# Fitting an antibody to an ArsR-family regulator

The binder covers a surface of helices and loops on an ArsR-family DNA-binding transcriptional regulator, where nonpolar side chains lie among acidic and basic ones. All structures and binding effects here come from computation, and none has been measured in a laboratory.

Target: MKNSDDFLDGDIAGAAALMTMLASEARLQILCRLLDGERSVGDLAQACAVSQSTMSQQLKKLKEAGLVDSRRAGQTIYYSVKGHEAAAVLETLHKLYCAREE

Starting antibody Fv: VH: EVQLLESGGGLVQPGGSLRLSCAASGFLFEFHDMAWVRQAPGKGLEWVSLLKNDGNKQYYADSVKGRFTISRDNSKNTLFLQMNRLRVEDTAVYFCVRPSFFMPGAFSLWGRGTLVTVSS VL: DIQMTQSPSTLSASVGDRVTMTCRASQTVKNFLAWYQQKPGKAPKLLIYQASNLESGIPSRFSGSGSGTEFTLTISSLQPDDVATYYCQQDYKGLTFGLGTKVEIK

Structure prediction before any mutation:
């Protein structure tokens, strides 16, 4: 009996769900941009070159997965990153795939 | 709200030292690189220093290398600039800046700046 | 080091005019170029990244173009709120700013 318990088994299902959500170019681009601050659906759709309806669908998936929060300001809905788990994975991916010298 | 607030500027004699602080709020500070940019009165912008998010790699402009030290405390969401052996030409407004996570060469967030005046 | 040359150094125009300013690099910076707006007494604000991409929250009258060594910032219809100094910045090799173009209203 050694494991300090279920520390490695504590939330394997949550970790797997996170990786499933991140296995999408669209959702990676959305989350990387939201690390800089909240964005409206319109801004994200324009930045990612997709329709607002397509972006809304992706944001809804991220919200249902607990990775983003939303707030309403008039007729505009803004999204922001929730928690730090996605950010930590994105940092690792950034170091591996996006590193630039100087 | 997402913001950067600099402090620690002031008047100092040539050869003196000053320590600037930048308090960050409203974003996940530990995942962002941070930098300092300065602007001498009536002049343009000059990049001063950059520090990687984990604090392990520092970069300096040649004009300040060996005199300035950039550091961060991720537990307090704070960036620092220790300025030693100050010269009159170091007189400037010093801006704390955050490079964009997705486009790190672009400075997407700027503080209001803090004035450093080096004069006799 | 890569020098960034901006022209003109000062530009006067009327409200509603199309305004164009240029930024020239001493060697190629590919598309690693950003534009900033700075109003008197304020911090700079990012307008354009990667030569042509509009930052979130920036009015669509601003646009950027160019690659390699020559870049242009355009304001399609100048507004009073656009009175400012505009800086270009490269990050292809090192990090350098241009000296700025000051935009004024006649």
């Amino acid at each position: 009996m050694k494991n300090s318990d279920d520390f490695l088994d504590g939330d394997i299902a949550g970790a797997a769900a996170l990786m499933t959500m991140l296995a999408s170019e669209a959702r990676l681009q959305i989350l990387c941009r939201l690390l800089d601050g909240e964005r409206s659906v319109g801004d994200l759709a324009q930045a990612c070159a997709v329709s607002q309806s397509t972006m809304s669908q992706q944001l809804k998936k991220l919200k249902e997965a607990g990775l983003v929060d939303s707030r309403r300001a008039g007729q505009t809905i803004y999204y922001s990153v929730k928690g730090h788990e996605a950010a930590a994975v994105l940092e690792t991916l950034h170091k591996l795939y996006c590193a630039r010298e100087e | 709200e997402v913001q950067l607030l600099e402090s620690g500027g002031g008047l100092v004699q040539p050869g003196g030292s000053l320590r600037l602080s930048c308090a960050a709020s409203g974003f996940l500070f530990e995942f962002h690189d941070m930098a300092w940019v300065r602007q001498a009165p009536g002049k343009g912008l000059e990049w001063v220093s950059l520090l990687k998010n984990d604090g392990n790699k520092q970069y300096y402009a040649d004009s300040v290398k060996g005199r300035f030290t950039i550091s961060r405390d991720n537990s307090k969401n704070t960036l620092f600039l220790q300025m030693n052996r100050l010269r009159v030409e170091d007189t400037a407004v010093y801006f704390c800046v955050r490079p964009s996570f997705f486009m790190p060469g672009a400075f997407s967030l700027w503080g209001r700046g803090t004035l450093v005046t080096v004069s006799s | 080091d890569i020098q960034m040359t901006q022209s003109p150094s000062t530009l006067s125009a009327s409200v509603g005019d199309r305004v164009t300013m240029t930024c020239r690099a001493s060697q190629t910076v590919k598309n690693f170029l950003a534009w900033y707006q700075q109003k008197p007494g304020k911090a700079p604000k990012l307008l354009i990244y990667q030569a042509s991409n509009l930052e979130s929250g920036i009015p669509s009258r601003f646009s950027g173009s160019g690659s390699g060594t020559e870049f242009t910032l355009t304001i399609s219809s100048l507004q009073p709120d656009d009175v400012a100094t505009y800086y270009c910045q490269q990050d292809y090799k090192g990090l350098t700013f241009g000296l700025g173009t000051k935009v004024e209203i006649k």

Numbering is sequential along each chain. Antibody residues are marked VH or VL, and unmarked residues belong to the target. Each variant is built on and compared with the reference, the best design so far.

## VH R98N and VL D91E+Y92W+G94N

Q: VH Arg98 forms a salt bridge with Asp36 and hydrogen-bonds to its backbone. VL Asp91 pairs with Arg100, VL Tyr92 bonds to it through the backbone, and VL Gly94 has no steady contact. What happens when all four change?

A: The variant is predicted to bind much more weakly, with no reliable placement on the target. Asparagine cannot supply arginine's charge, one plausible cause among several.

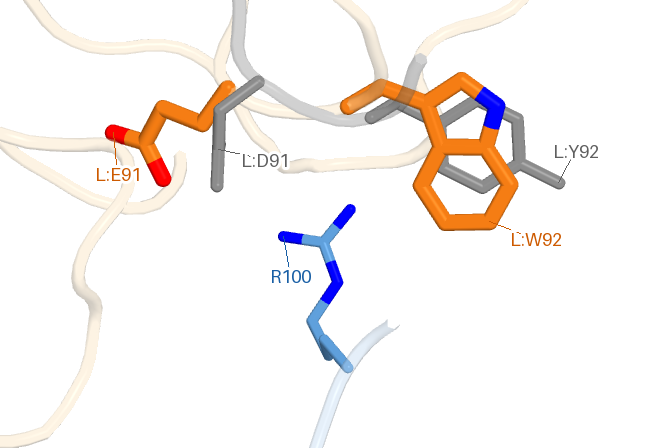
VL Y92W+D91E near Arg100, overlaid on the earlier pose, with old side chains gray, new ones orange and target residues blue. The close-ups each come from a single predicted structure, whose polar contacts are dashed; the text counts only contacts that most of the models share.

## VH D54A+S100R

Q: VH Asp54 grazes Lys95, and VH Ser100 hydrogen-bonds to Asp36. How do alanine and arginine fare in their places?

A: The pair is computed to be strongly unfavorable, and its pose is uncertain. Arginine complements aspartate in charge, but may be too long for a space that serine fills.

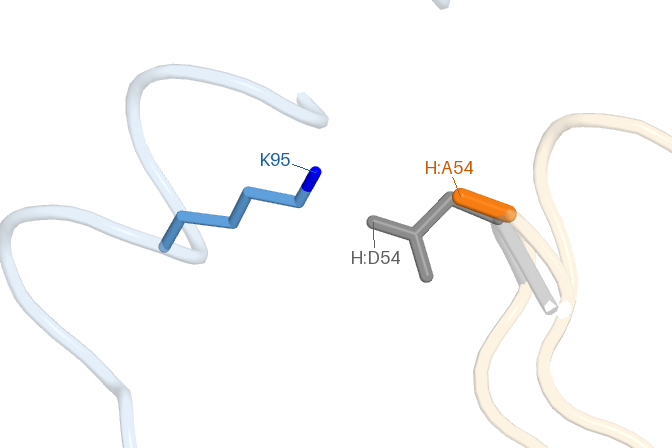
VH D54A near Lys95, overlaid on the earlier pose.

## VH D54N and VL D91S

Q: VH Asp54 lies near Lys95, and VL Asp91 bridges to Arg100. What if both become neutral?

A: Predicted binding is far worse, and no dependable pose emerges. Both substitutions remove an acid facing a base, so lost attraction is a reasonable suspect.

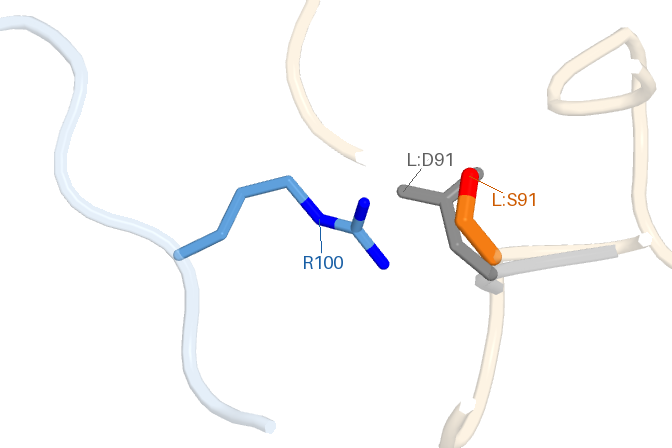
VL D91S near Arg100, overlaid on the earlier pose.

## VH N53G+F101Y

Q: VH Asn53 hydrogen-bonds to Glu91. VH Phe101 rests against Cys32, Leu35, Leu90, Glu91 and His94. What follows from removing one side chain and adding a hydroxyl to the other?

A: This variant is predicted to bind far more weakly and cannot be placed with confidence. Glycine gives up a hydrogen-bonding group, while the hydroxyl may disturb a partly nonpolar pocket.

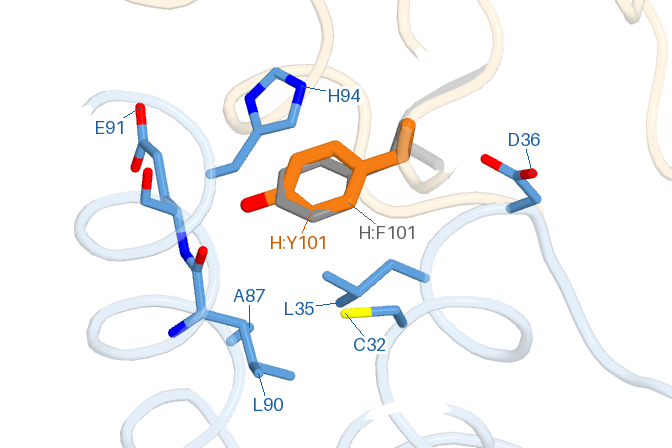
VH F101Y with Cys32, Leu35, Asp36, Leu90, Glu91 and His94.

## VH H32F+G55E and VL E55Q+Y92G

Q: VH His32 touches Leu35 and hydrogen-bonds to its backbone, and VL Tyr92 bonds to Arg100. VL Glu55 brushes Arg39, while VH Gly55 has no steady partner. How does this set do?

A: It is computed to be highly unfavorable, leaving the pose unresolved. Phenylalanine lacks histidine's hydrogen-bonding nitrogens, though any of the substitutions could contribute.

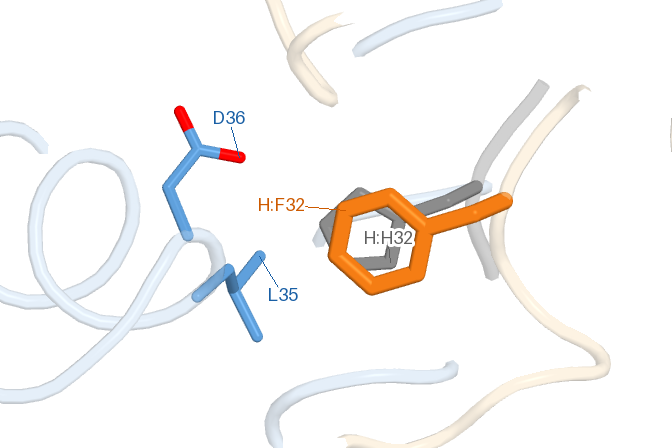
VH H32F beside Leu35 and Asp36.

## VH L28I and VL Y92G

Q: VH Leu28 leans on His84, and VL Tyr92 reaches Arg100 through its backbone. What do an isomer and a glycine do here?

A: The variant is predicted to bind worse. VH Ile28 still meets His84 and VL Ser56 gains packing against Asp43, but VL Gly92 loses steady contact. Glycine's flexibility may loosen that loop.

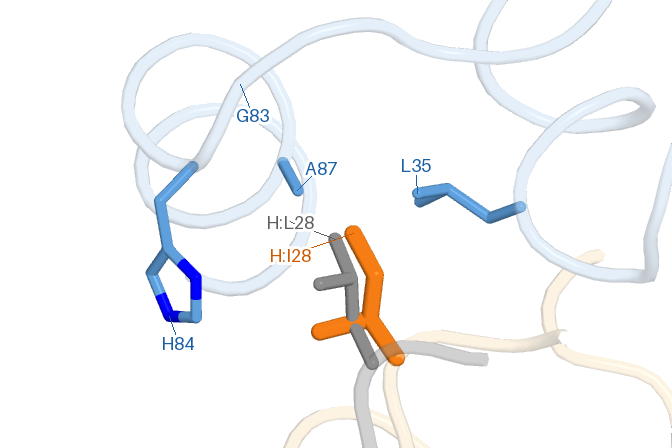
VH L28I with Leu35, Gly83, His84 and Ala87.

## VH F102Y and VL G94L

Q: VH Phe102 lies against Cys32, Arg33 and Asp36, whereas VL Gly94 has no steady contact. What comes of enlarging both?

A: The variant is predicted to bind more tightly and becomes the reference. VH Tyr102 keeps the same partners and VL Leu94 finds none, so the contacts leave the gain unexplained.

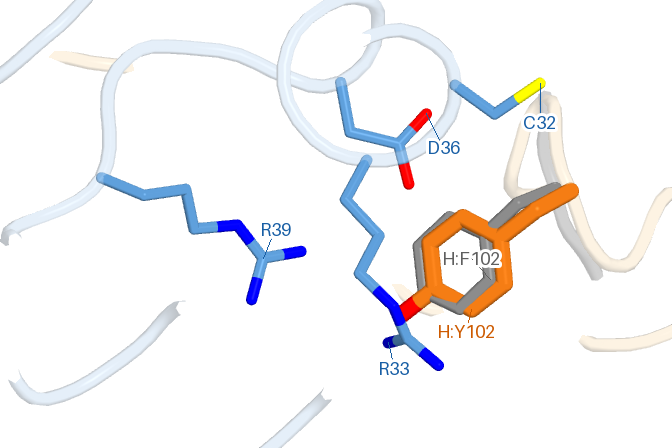
VH F102Y with Cys32, Arg33, Asp36 and Arg39.

## VH F27I+Y59F+R98Y and VL D91N

Q: VH Phe27 skims Leu35 through Gly37, and VH Tyr59 skims Glu102. VH Arg98 and VL Asp91 hold salt bridges to Asp36 and Arg100. What does replacing them together do?

A: Binding is predicted to be much weaker, with no trustworthy pose. Neither salt bridge can form with a neutral replacement, which probably matters more than the glancing contacts.

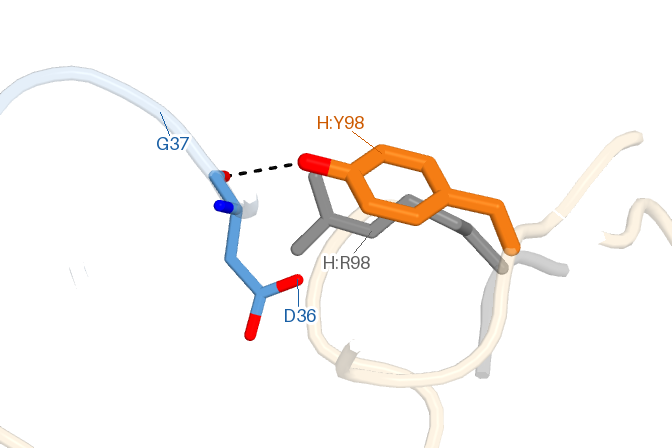
VH R98Y beside Asp36 and Gly37.

## VH F101Y+Y102F

Q: VH Phe101 occupies the pocket lined by Leu35, Leu90 and His94, and VH Tyr102 covers Cys32, Arg33 and Asp36. What if they trade identities?

A: The swap is computed to be unfavorable. VH Phe102 keeps those contacts, and VH Tyr101 exchanges packing on Leu90 and Glu91 for hydrogen bonds. VH His32 loses contacts with Leu35 and Asp36, and VH Pro104 with His94. The new bonds may not repay the disturbed packing.

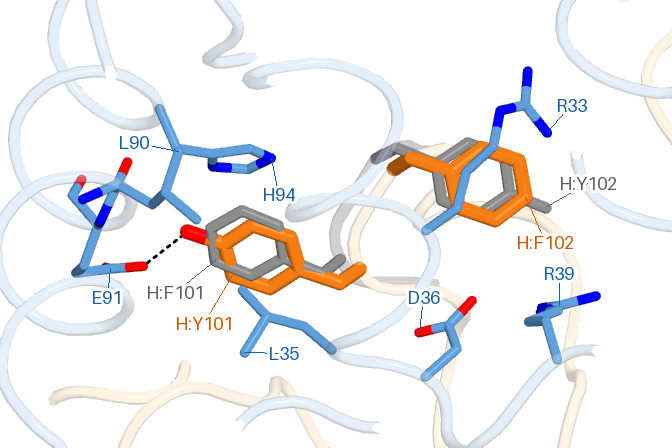
VH F101Y+Y102F with Arg33, Leu35, Asp36, Leu90, Glu91 and His94.

## VH Y102G+S108D and VL F32W+Y92F

Q: VH Tyr102 covers Cys32, Arg33 and Asp36, and VH Ser108 just reaches Asp36. VL Phe32 packs against Arg100, while VL Tyr92 now lacks a steady partner. Where does this combination lead?

A: It is predicted to bind better and takes over as the reference. VH Gly102 bonds to Asp36 through its backbone, and VH Met103 settles against Arg33. VL Trp32 meets Cys98, while VL Phe92 packs against Glu101 and forms a backbone-to-backbone bond with it.

These gains apparently outweigh some lost contacts and the like charges of VH Asp108 and Asp36. No single substitution can take the credit.

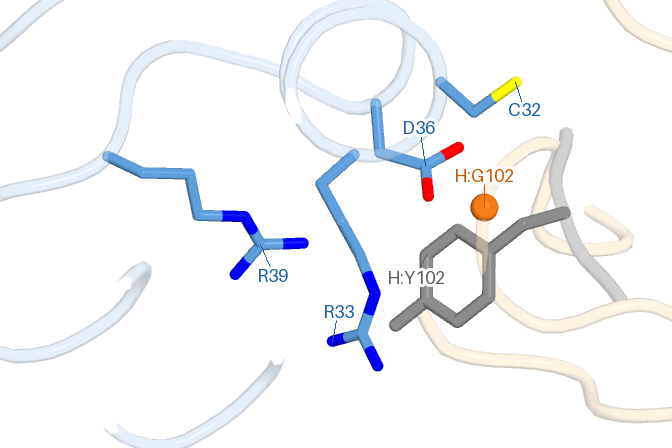
VH Y102G with Cys32, Arg33, Asp36 and Arg39.

## VH R98L+S100G+D108Y and VL S56G

Q: VH Arg98 and VH Ser100 bond to Asp36, with VH Asp108 close by. VL Ser56 hydrogen-bonds to Asp43. What happens with less polar replacements?

A: Weaker binding is predicted. VH Tyr108 packs against Asp36 and Arg39, and VL Glu55 gains a salt bridge to Arg39, but VH Leu98, VH Gly100 and VL Gly56 only skim the target. The lost polar bonds likely cost more than the new contacts return.

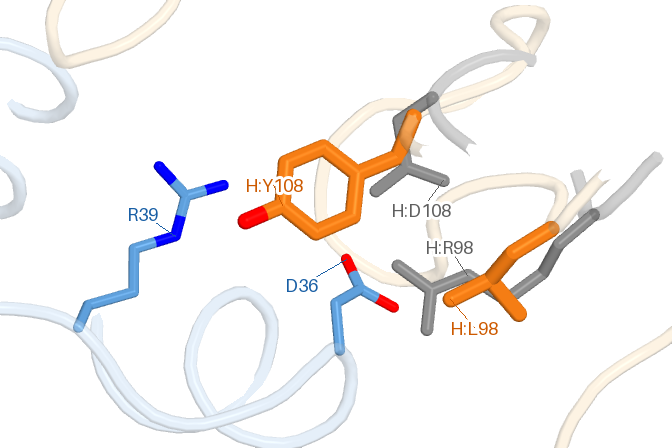
VH D108Y+R98L beside Asp36 and Arg39.

## VH R98N and VL E55Y

Q: VH Arg98 grips Asp36, while VL Glu55 has no steady contact. How does neutralizing this pair turn out?

A: The variant is predicted to bind far worse. Neither new residue holds the target, VH Phe101 loses contacts with Leu90 and His94, and VH Met103 leaves Arg33. This suggests that the arginine helps seat the whole CDR-H3 loop, though it is not changed alone.

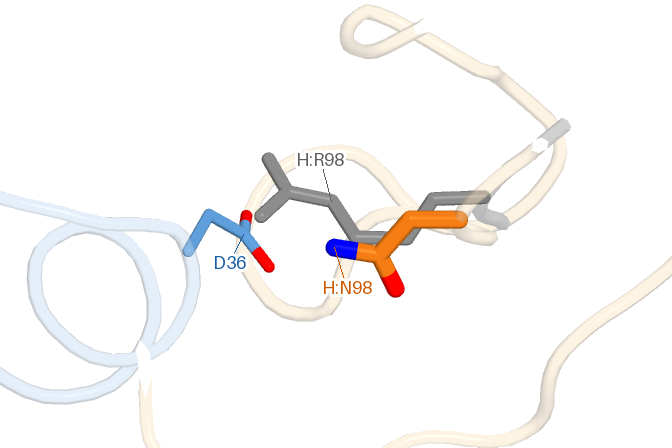
VH R98N beside Asp36.

## VH L28Y+F31W+D54E+D108N

Q: VH Leu28 lightly touches Leu35, His84 and Ala87. VH Phe31 spans His84, Ala87, Ala88 and Glu91. VH Asp54 now bridges to Lys95, and VH Asp108 sits near Asp36. What do three larger side chains and an amide bring?

A: The set is computed to be strongly unfavorable. VH Tyr28 bonds to the Val81 and Gly83 backbones, and VH Asn108 to Asp36. However, VH Trp31 loses His84, VH Glu54 touches Lys95 without a salt bridge, and VH Met103 leaves Arg33. Fit may count for more than added hydrogen bonds.

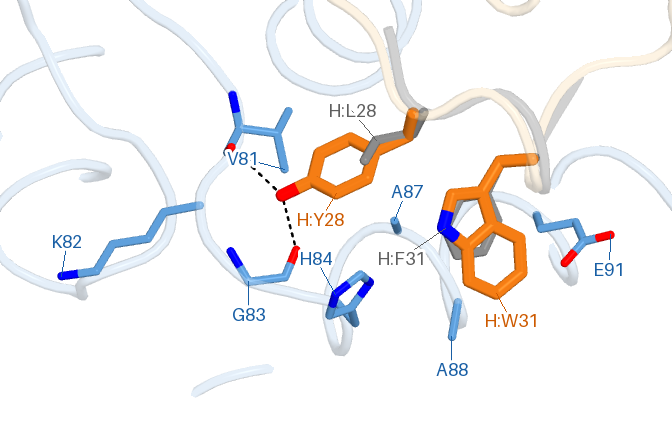
VH F31W+L28Y with Val81, Gly83, His84, Ala87, Ala88 and Glu91.

## VH F107L and VL F92I

Q: VH Phe107 has no steady target contact, and VL Phe92 holds Glu101 by packing and a backbone bond. What if both rings become aliphatic?

A: Tighter binding is predicted, making this the reference. VL Ile92 preserves both interactions, so they evidently need no ring, and VH Leu107 still has no steady partner. The contacts do not reveal why the design improves.

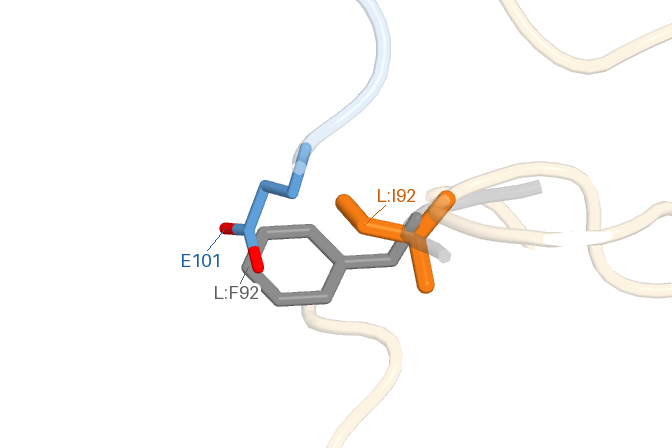
VL F92I beside Glu101.

## VH D54Y+M103D

Q: VH Asp54 pairs with Lys95, and VH Met103 rests on Arg33. What results from removing one acid and introducing another?

A: The variant is predicted to bind much worse, without a credible pose. Tyrosine forfeits the salt bridge, and a short aspartate may be unable to replace methionine's packing, despite the nearby positive charge.

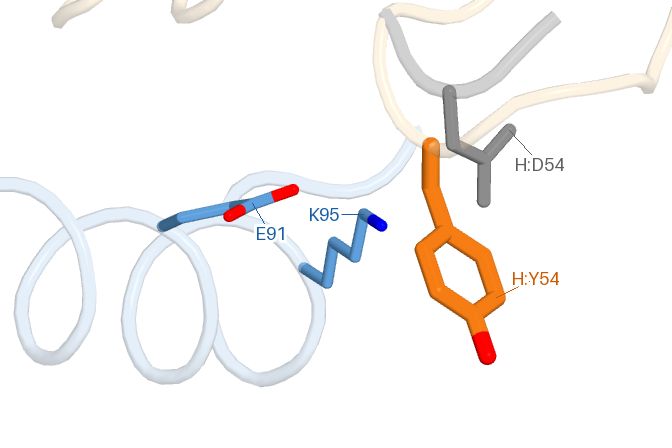
VH D54Y near Glu91 and Lys95, overlaid on the earlier pose.

## The resulting design

The best design carries VH F102G+F107L+S108D and VL F32W+Y92I+G94L. It is predicted to bind far better than the start, with a confidently modelled interface.

Final sequence: VH: EVQLLESGGGLVQPGGSLRLSCAASGFLFEFHDMAWVRQAPGKGLEWVSLLKNDGNKQYYADSVKGRFTISRDNSKNTLFLQMNRLRVEDTAVYFCVRPSFGMPGALDLWGRGTLVTVSS VL: DIQMTQSPSTLSASVGDRVTMTCRASQTVKNWLAWYQQKPGKAPKLLIYQASNLESGIPSRFSGSGSGTEFTLTISSLQPDDVATYYCQQDIKLLTFGLGTKVEIK

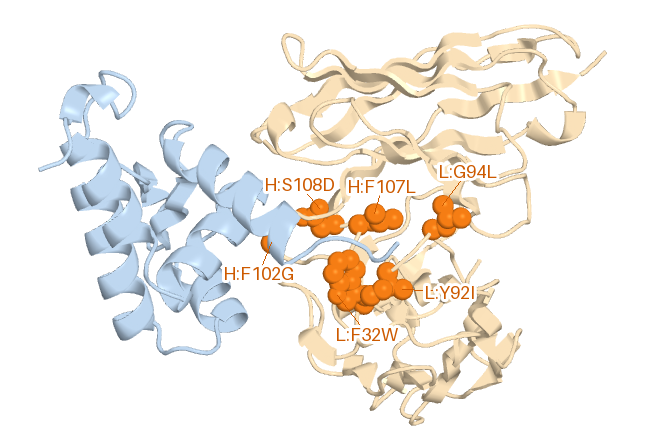
The final complex, with the target pale blue, the binder pale orange and side chains that differ from the start as orange spheres.

## What this target wants

The predictions favor surrounding Asp36 with a long positive side chain at VH 98, a small hydroxyl at VH 100 and the backbone of VH 102, which needs no ring. They favor phenylalanine at VH 101 in the Leu35 and Leu90 pocket and at VH 31 across Ala87 and Ala88, with methionine at VH 103 against Arg33.

Around this core, the favored design places aspartates at VH 54 and VL 91, opposite Lys95 and Arg100, and hydrogen-bonding side chains at VH 32 and VH 53. Tryptophan at VL 32 meets Cys98, and a nonpolar residue at VL 92 meets Glu101.

Because substitutions come in groups, each position's role remains an inference. Still, the predictions argue against breaking these salt bridges, adding a hydroxyl at VH 101, or trading an established fit for extra bulk and hydrogen bonds.